Q: The target is the ribosomal processing cysteine protease Prp from an Oscillospiraceae bacterium: MITAVFYKKGSDFSGFRVSGHAGYDDHGFDIVCASVSSAVELTADLITDSFKFKAETEVADNAVTLKIAEISEENQKTASKIIEGLKVHLDFLGKSFERTIKTKISEV

The starting design is an 89-residue minibinder: SSFIEIFSSAKSPEEKRRVASEFAEEAVEKIKKKLKKKKSKEKIDKLKEYAANLYEGAGAGILANKGVDAEKILKVIYDTIERFLKFLN

The predicted pose of the binder on its target:
Amino acid sequence: MITAVFYKKGSDFSGFRVSGHAGYDDHGFDIVCASVSSAVELTADLITDSFKFKAETEVADNAVTLKIAEISEENQKTASKIIEGLKVHLDFLGKSFERTIKTKISEV
Amino acid sequence: SSFIEIFSSAKSPEEKRRVASEFAEEAVEKIKKKLKKKKSKEKIDKLKEYAANLYEGAGAGILANKGVDAEKILKVIYDTIERFLKFLN
Repeated sequence: MITAVFYKKGSDFSGFRVSGHAGYDDHGFDIVCASVSSAVELTADLITDSFKFKAETEVADNAVTLKIAEISEENQKTASKIIEGLKVHLDFLGKSFERTIKTKISEV
Repeated sequence: SSFIEIFSSAKSPEEKRRVASEFAEEAVEKIKKKLKKKKSKEKIDKLKEYAANLYEGAGAGILANKGVDAEKILKVIYDTIERFLKFLN
């Protein structure tokens, strides 16, 4: 089971933590894990590399965490839309591959 | 007819979302045709929703940040849509 927690501050997404193991068969797991890893990498690269927004990132063996740091209100809204896109994608993957992905929102 | 020119001239947040959604739809349909993909309407509609969020966020971010490489950002978004369309089945 991959678990994706989306941090929300007020109406804005402020970060995420994606962790866990899909639990699908070996070939199906590779597809789900590859798609999740690609979406997470893109989201992080847009925020930190393309827009150069200040964010804390932590990469561990079994989890990726990104938390937006102090940035302008306009840039927070940009980051929020990009992070929301990740959630939409993971929600869709979880519908397509049952019992692989769980998403939740954590108010901060 | 660049996305940024049309997005910047939109007068309201609702109009900006509409412009982003239109460009997202065009991108998804063009890539779908290029890849000769036969996909369910539900899967395509979800990809368009994802793409619309990316275009809306990027549009707002590019307008707010004068130093960013807008064309590179938009290319990254387009390539991402293509990547996900290839995974969609």

What does the site look like?

A: It is mostly helical. The target offers hydrophobic side chains, including I31, L42, L46, F51, I82, F92 and F97, among polar ones such as S38, E41, D49, K81 and H89. All structures here are computed, and the effect of each change is inferred from those predictions rather than measured.

Q: What does I73H do, in the binder's helix 4?

A: The starting design has no reliable placement on the target, so I73 has no assignable partners. The change is a predicted loss. The placement remains uncertain, leaving no contacts to explain why.

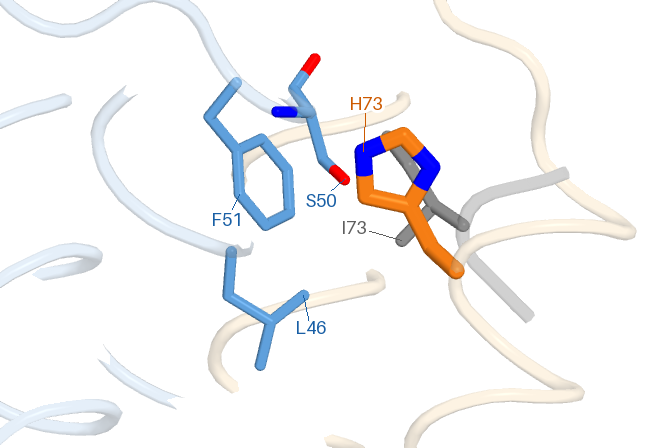
I73H near target L46, S50 and F51, with the old side chain gray, the new one orange and target residues blue. The close-ups each come from a single predicted structure, whose polar contacts are dashed; the description keeps to bonds found in a majority of the models.

Q: And E56D, in helix 3?

A: The partners of binder E56 are equally unclear. Shortening it while keeping its charge leaves predicted binding about the same. No dependable arrangement emerges, and the starting design remains the incumbent, the best so far.

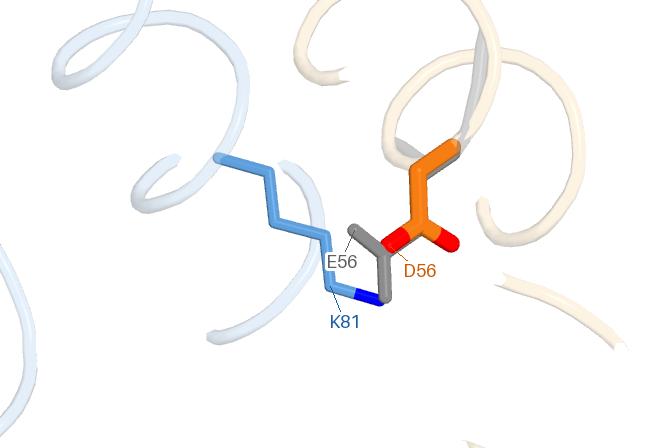
E56D beside target K81.

Q: What about E56Q/I73T, at those same positions?

A: This removes a charge and makes a hydrophobic residue smaller and more polar. The design is a poorer predicted binder. With its docking still unresolved, neither change can be singled out.

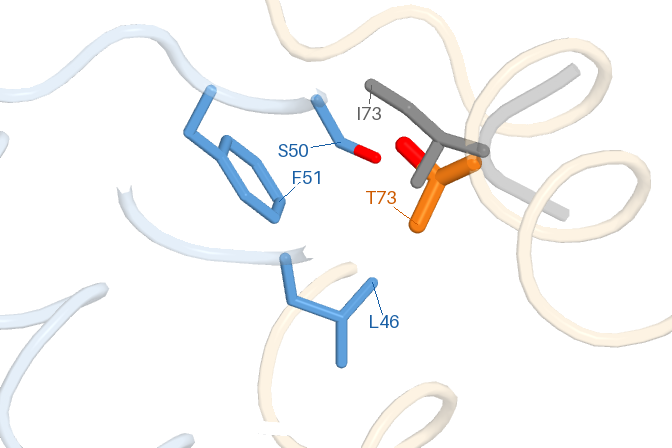
I73T with target L46, S50 and F51.

Q: How does G61R/I62Y fare?

A: It enlarges two neighbors in helix 3, neither with established contacts. The result is a predicted loss, and the modelled complex is too uncertain to suggest a cause.

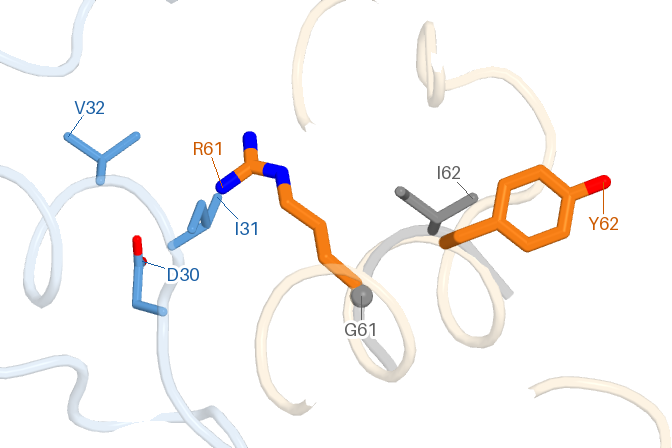
G61R/I62Y near target D30, I31 and V32, with the old binder superimposed on the new pose.

Q: What happens with A60L?

A: A small helix 3 residue, also without known partners, becomes a larger hydrophobic one. This is a large predicted gain, and the design becomes the incumbent. The binder now takes a definite position, with helices 3 and 4 against the target. Its L60 only grazes target T78 and K81, which seems too little to explain the gain directly; leucine may instead steady the helices in an arrangement that fits.

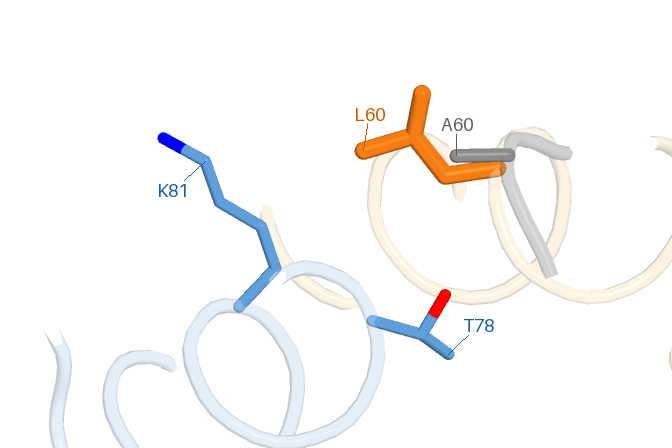
A60L beside target T78 and K81.

Q: On that incumbent, what does G57M/T80R/F87N do?

A: In helix 3, G57 lightly touches target T78, K81 and I82. In helix 4, T80 rests on target L42, and F87 on target I31 and S35. The design is a much poorer predicted binder and loses its defined placement. Crowding at 57 or 80, or lost hydrophobic contact at 87, could be responsible.

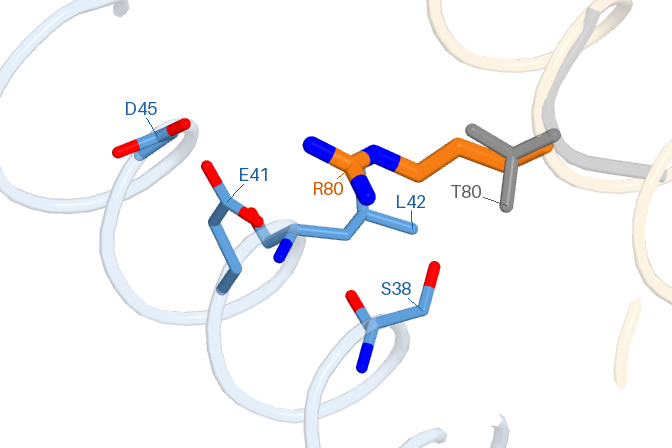
T80R near target S38, E41, L42 and D45, with the variant superimposed on the earlier design's pose.

Q: And V76L?

A: V76, in helix 4, only just reaches target L42. Leucine brings a large predicted gain and is carried forward. It sits against target L42, while binder I77 picks up target L46 and binder F84 picks up target S35. The longer side chain probably helps seat the whole helix.

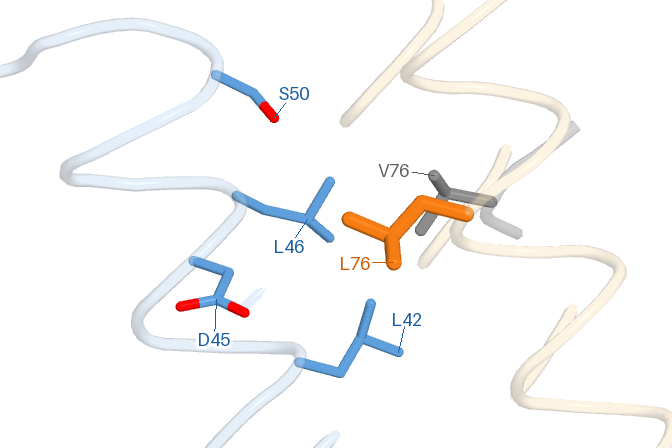
V76L with target L42, D45, L46 and S50.

Q: What comes of Y50S, in helix 3?

A: The ring of binder Y50 lies against target G85 and H89. With serine, the design is a poorer predicted binder. The serine hydrogen-bonds to the backbone of target G85 and touches target V88, and contacts appear elsewhere, including a salt bridge from binder K72 to target D49. But binder L54 and L76 both lose target L42, and binder F84 loses target S35. The new contacts apparently cannot replace a broad ring lying over the space a glycine leaves.

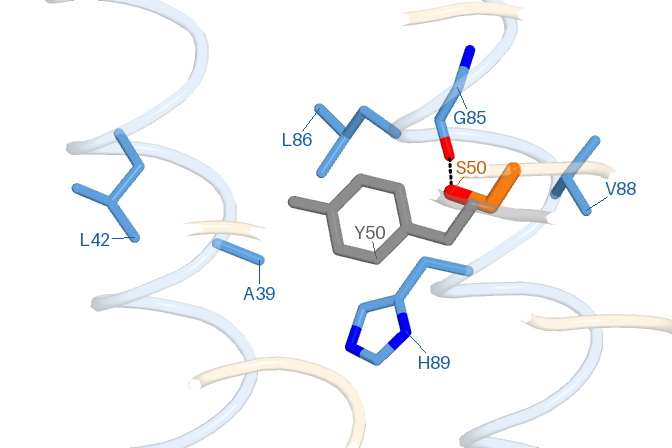
Y50S among target A39, L42, G85, L86, V88 and H89.

Q: How about Y50H/G57L/L76I?

A: This alters the ring on target G85 and H89, the glycine near target T78, K81 and I82, and the leucine on target L42. A large predicted loss follows, and the binder can no longer be placed reliably. Leucine may be too bulky at 57, though either accompanying change could also disturb the fit.

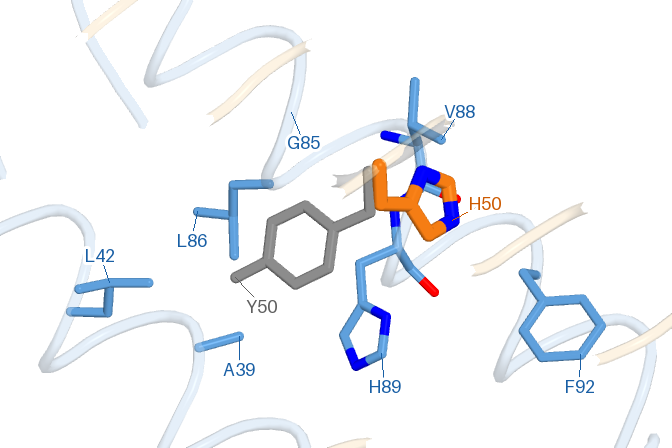
Y50H near target A39, L42, G85, L86, V88, H89 and F92, with the variant overlaid on the earlier design's pose.

Q: What does K43F/E56D/F87L do?

A: In helix 3, K43 leans on target F92, and E56 lies along target K81 and forms a salt bridge with it. Binder F87 contacts target S35. This design is a far poorer predicted binder, with no settled docking. The shorter aspartate might reach the lysine less well, but the changes cannot be separated. The earlier neutral result for E56D says little, since that design had no defined interface.

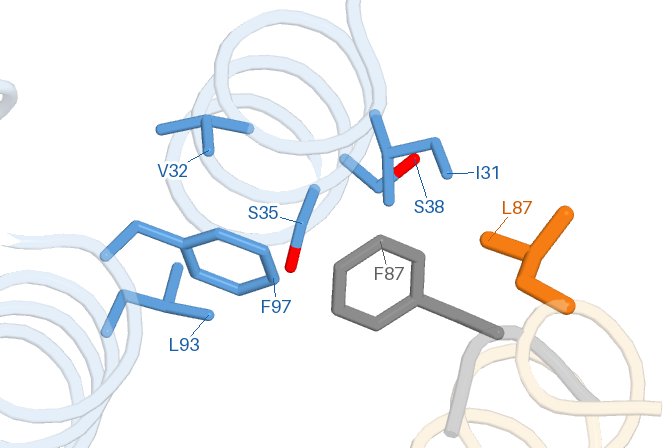
F87L near target I31, V32, S35, S38, L93 and F97, with the variant overlaid on the earlier design's pose.

Q: And A58G/A64V, both in helix 3?

A: Binder A58 brushes target F51, and binder A64 sits against target E74. The pair gives a large predicted loss. Both positions keep those contacts, yet helix 4 loses its packing from I77 to target L46 and from F84 to target S35. Glycine and valine both favor helices less than alanine, so the effect may travel through the binder's fold.

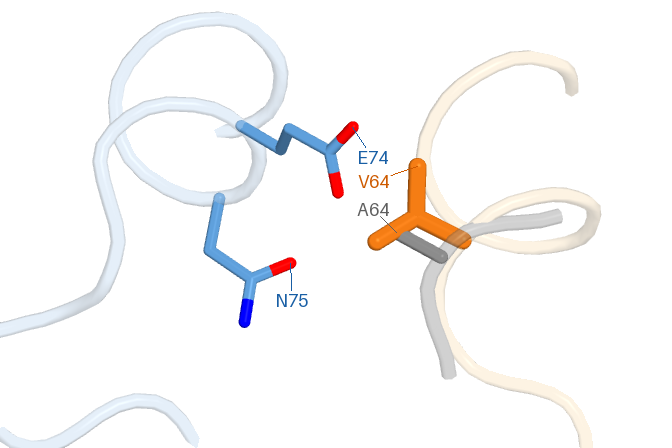
A64V beside target E74 and N75.

Q: What about G57A/I73T?

A: Binder G57 skims target T78, K81 and I82, while binder I73 nestles against target S50 and F51. The design is a much poorer predicted binder. Its A57 and L60 press on target K81, and its T73 hydrogen-bonds to target S50 but gives up F51. Helix 3 also loses contacts with target V88 and G85, and a backbone hydrogen bond from its G61 to target T78. The added methyl may prop that helix away, while threonine probably covers the aromatic ring less well.

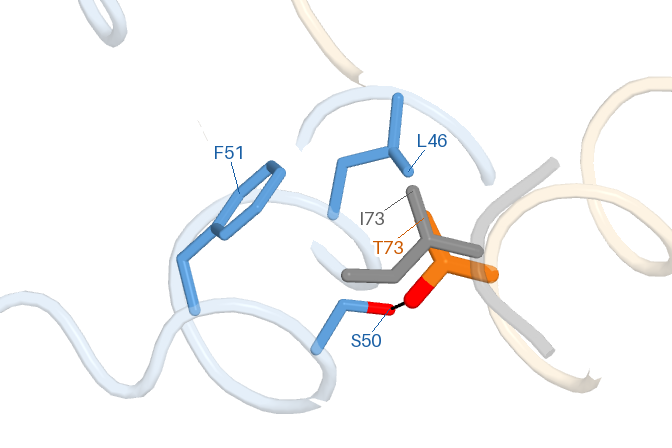
I73T beside target L46, S50 and F51.

Q: What does F87A do alone?

A: Binder F87 rests on target S35. Removing the ring leaves predicted binding essentially unchanged, and the incumbent stays. Alanine makes only a glancing contact with target I31, suggesting that the ring contributes little here.

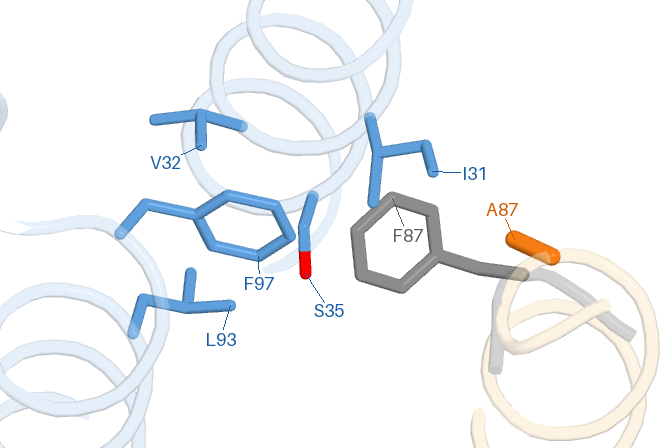
F87A with target I31, V32, S35, L93 and F97.

Q: How does L54M/F84I turn out?

A: L54, in helix 3, contacts target L42, and F84, in helix 4, covers target S35, S38, A39 and H89. The design is a better predicted binder and becomes the incumbent. Binder M54 reaches target I82 and G85 as well as L42, whereas binder I84 keeps only target H89. Binder I77 gains target L42 as L76 loses it, and binder T80 gains target S38. Flexible methionine may fill the center better, or the smaller isoleucine may let helix 4 settle; neither is tested alone.

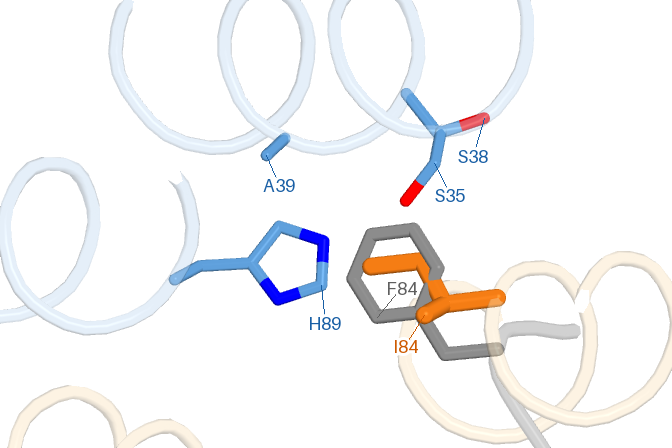
F84I among target S35, S38, A39 and H89.

Q: And G57A/T80K?

A: Binder G57 still lies just within reach of target T78, K81 and I82, and binder T80 meets target S38 and L42. The outcome is a large predicted loss. The lysine forms a salt bridge with target E41, and helix 4 adds other contacts. The alanine presses on target K81 and I82, but binder N53 loses its hydrogen bond to the K81 backbone, and binder E56 its packing on that residue. This again suggests crowding at 57, though the new lysine may share the blame.

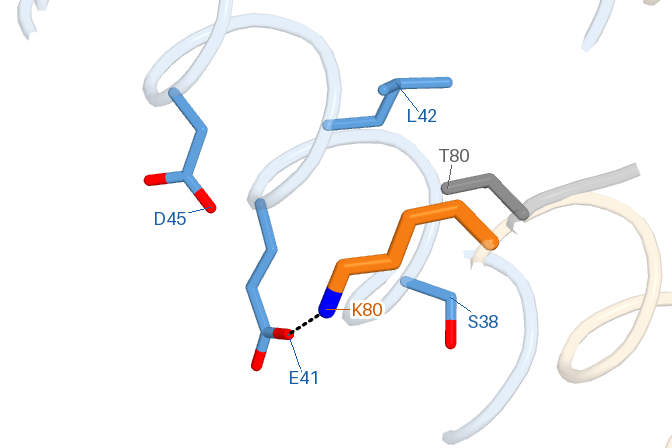
T80K with target S38, E41, L42 and D45.

Q: What about reversing a charge in helix 4 with R83E?

A: Binder R83 makes only faint contact with target S38. Glutamate produces a predicted loss, despite forming a hydrogen bond to that serine. One possibility is that a negative charge is unwelcome near target E41.

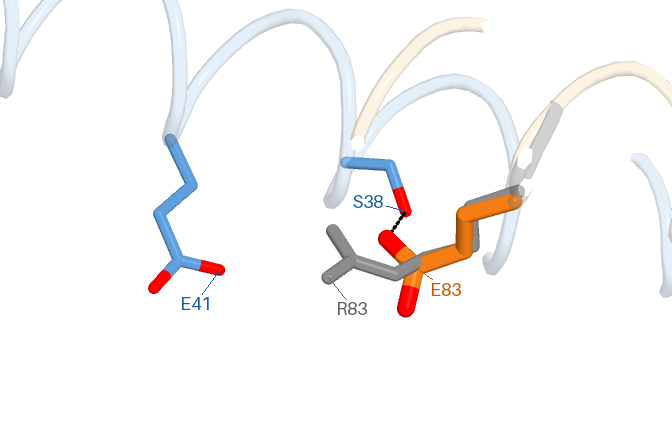
R83E beside target S38 and E41.

Q: What does K39V/K46E/L88Y do?

A: Binder K39 is in a loop with no persistent target contact. K46, in helix 3, lies on target F92, and L88, in the binder's tail, grazes target I31, L93 and F97. Together the changes give a predicted gain and are kept. Binder E46 hydrogen-bonds to target H89 and lies against it and F92, while binder Y88 settles on target I31 and F97. Binder V39 still has no steady partner. Elsewhere, binder I84 gains target S38, and binder N53 trades its hydrogen bond to target K81 for packing. The new histidine contact and the aromatic packing are both plausible contributors.

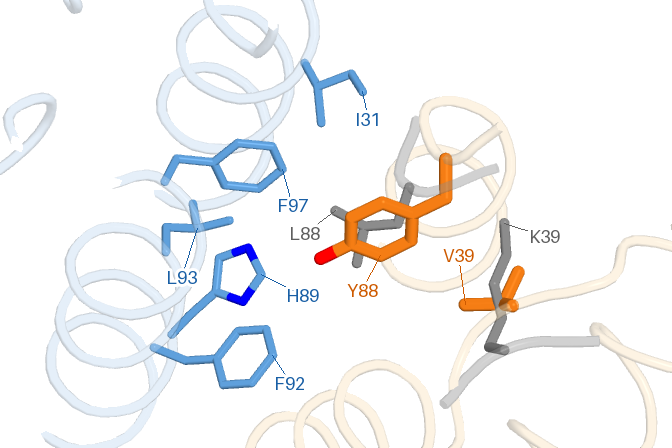
L88Y and K39V, shown with target I31, H89, F92, L93 and F97.

Q: Which design is best overall?

A: The one carrying K39V/K46E/L54M/A60L/V76L/F84I/L88Y. It is a far better predicted binder than the start, with a confidently modelled interface: SSFIEIFSSAKSPEEKRRVASEFAEEAVEKIKKKLKKKVSKEKIDELKEYAANMYEGAGLGILANKGVDAEKILKLIYDTIERILKFYN

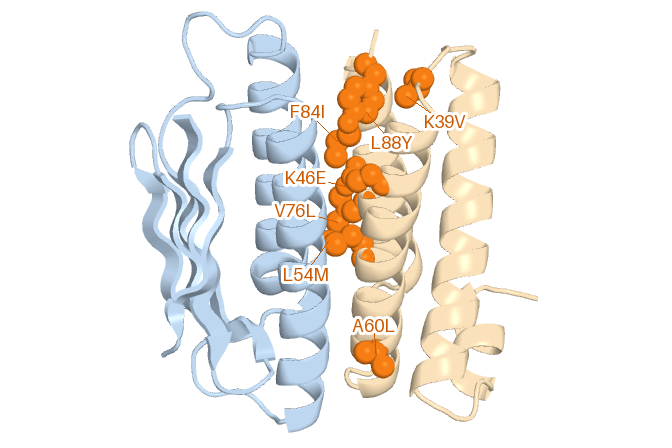
The final complex, with the target pale blue, the binder pale orange and side chains that differ from the start as orange spheres.

Q: What does this target want from a binder?

A: The predictions favor two helices presenting a hydrophobic face. Leucines at binder positions 60 and 76 have the clearest support, each giving a large predicted gain alone. Binder M54, I77 and T80 cover target L42, while binder I62, V68 and I73 gather around target F51. Tyrosine suits position 50, over target G85 and H89, and binder I84 and Y88 extend the packing toward target I31 and F97. The ring at binder position 87 appears dispensable.

Around that face, the favored design pairs its E56 with target K81, its K72 with target D49 and its E46 with target H89.

The predictions also favor keeping binder G57, since every design that enlarges it shows a large predicted loss, though always alongside other changes. They argue against glutamate at 83, against replacing the alanines at 58 and 64 together with poorer helix formers, and against giving up close packing for an extra hydrogen bond or salt bridge.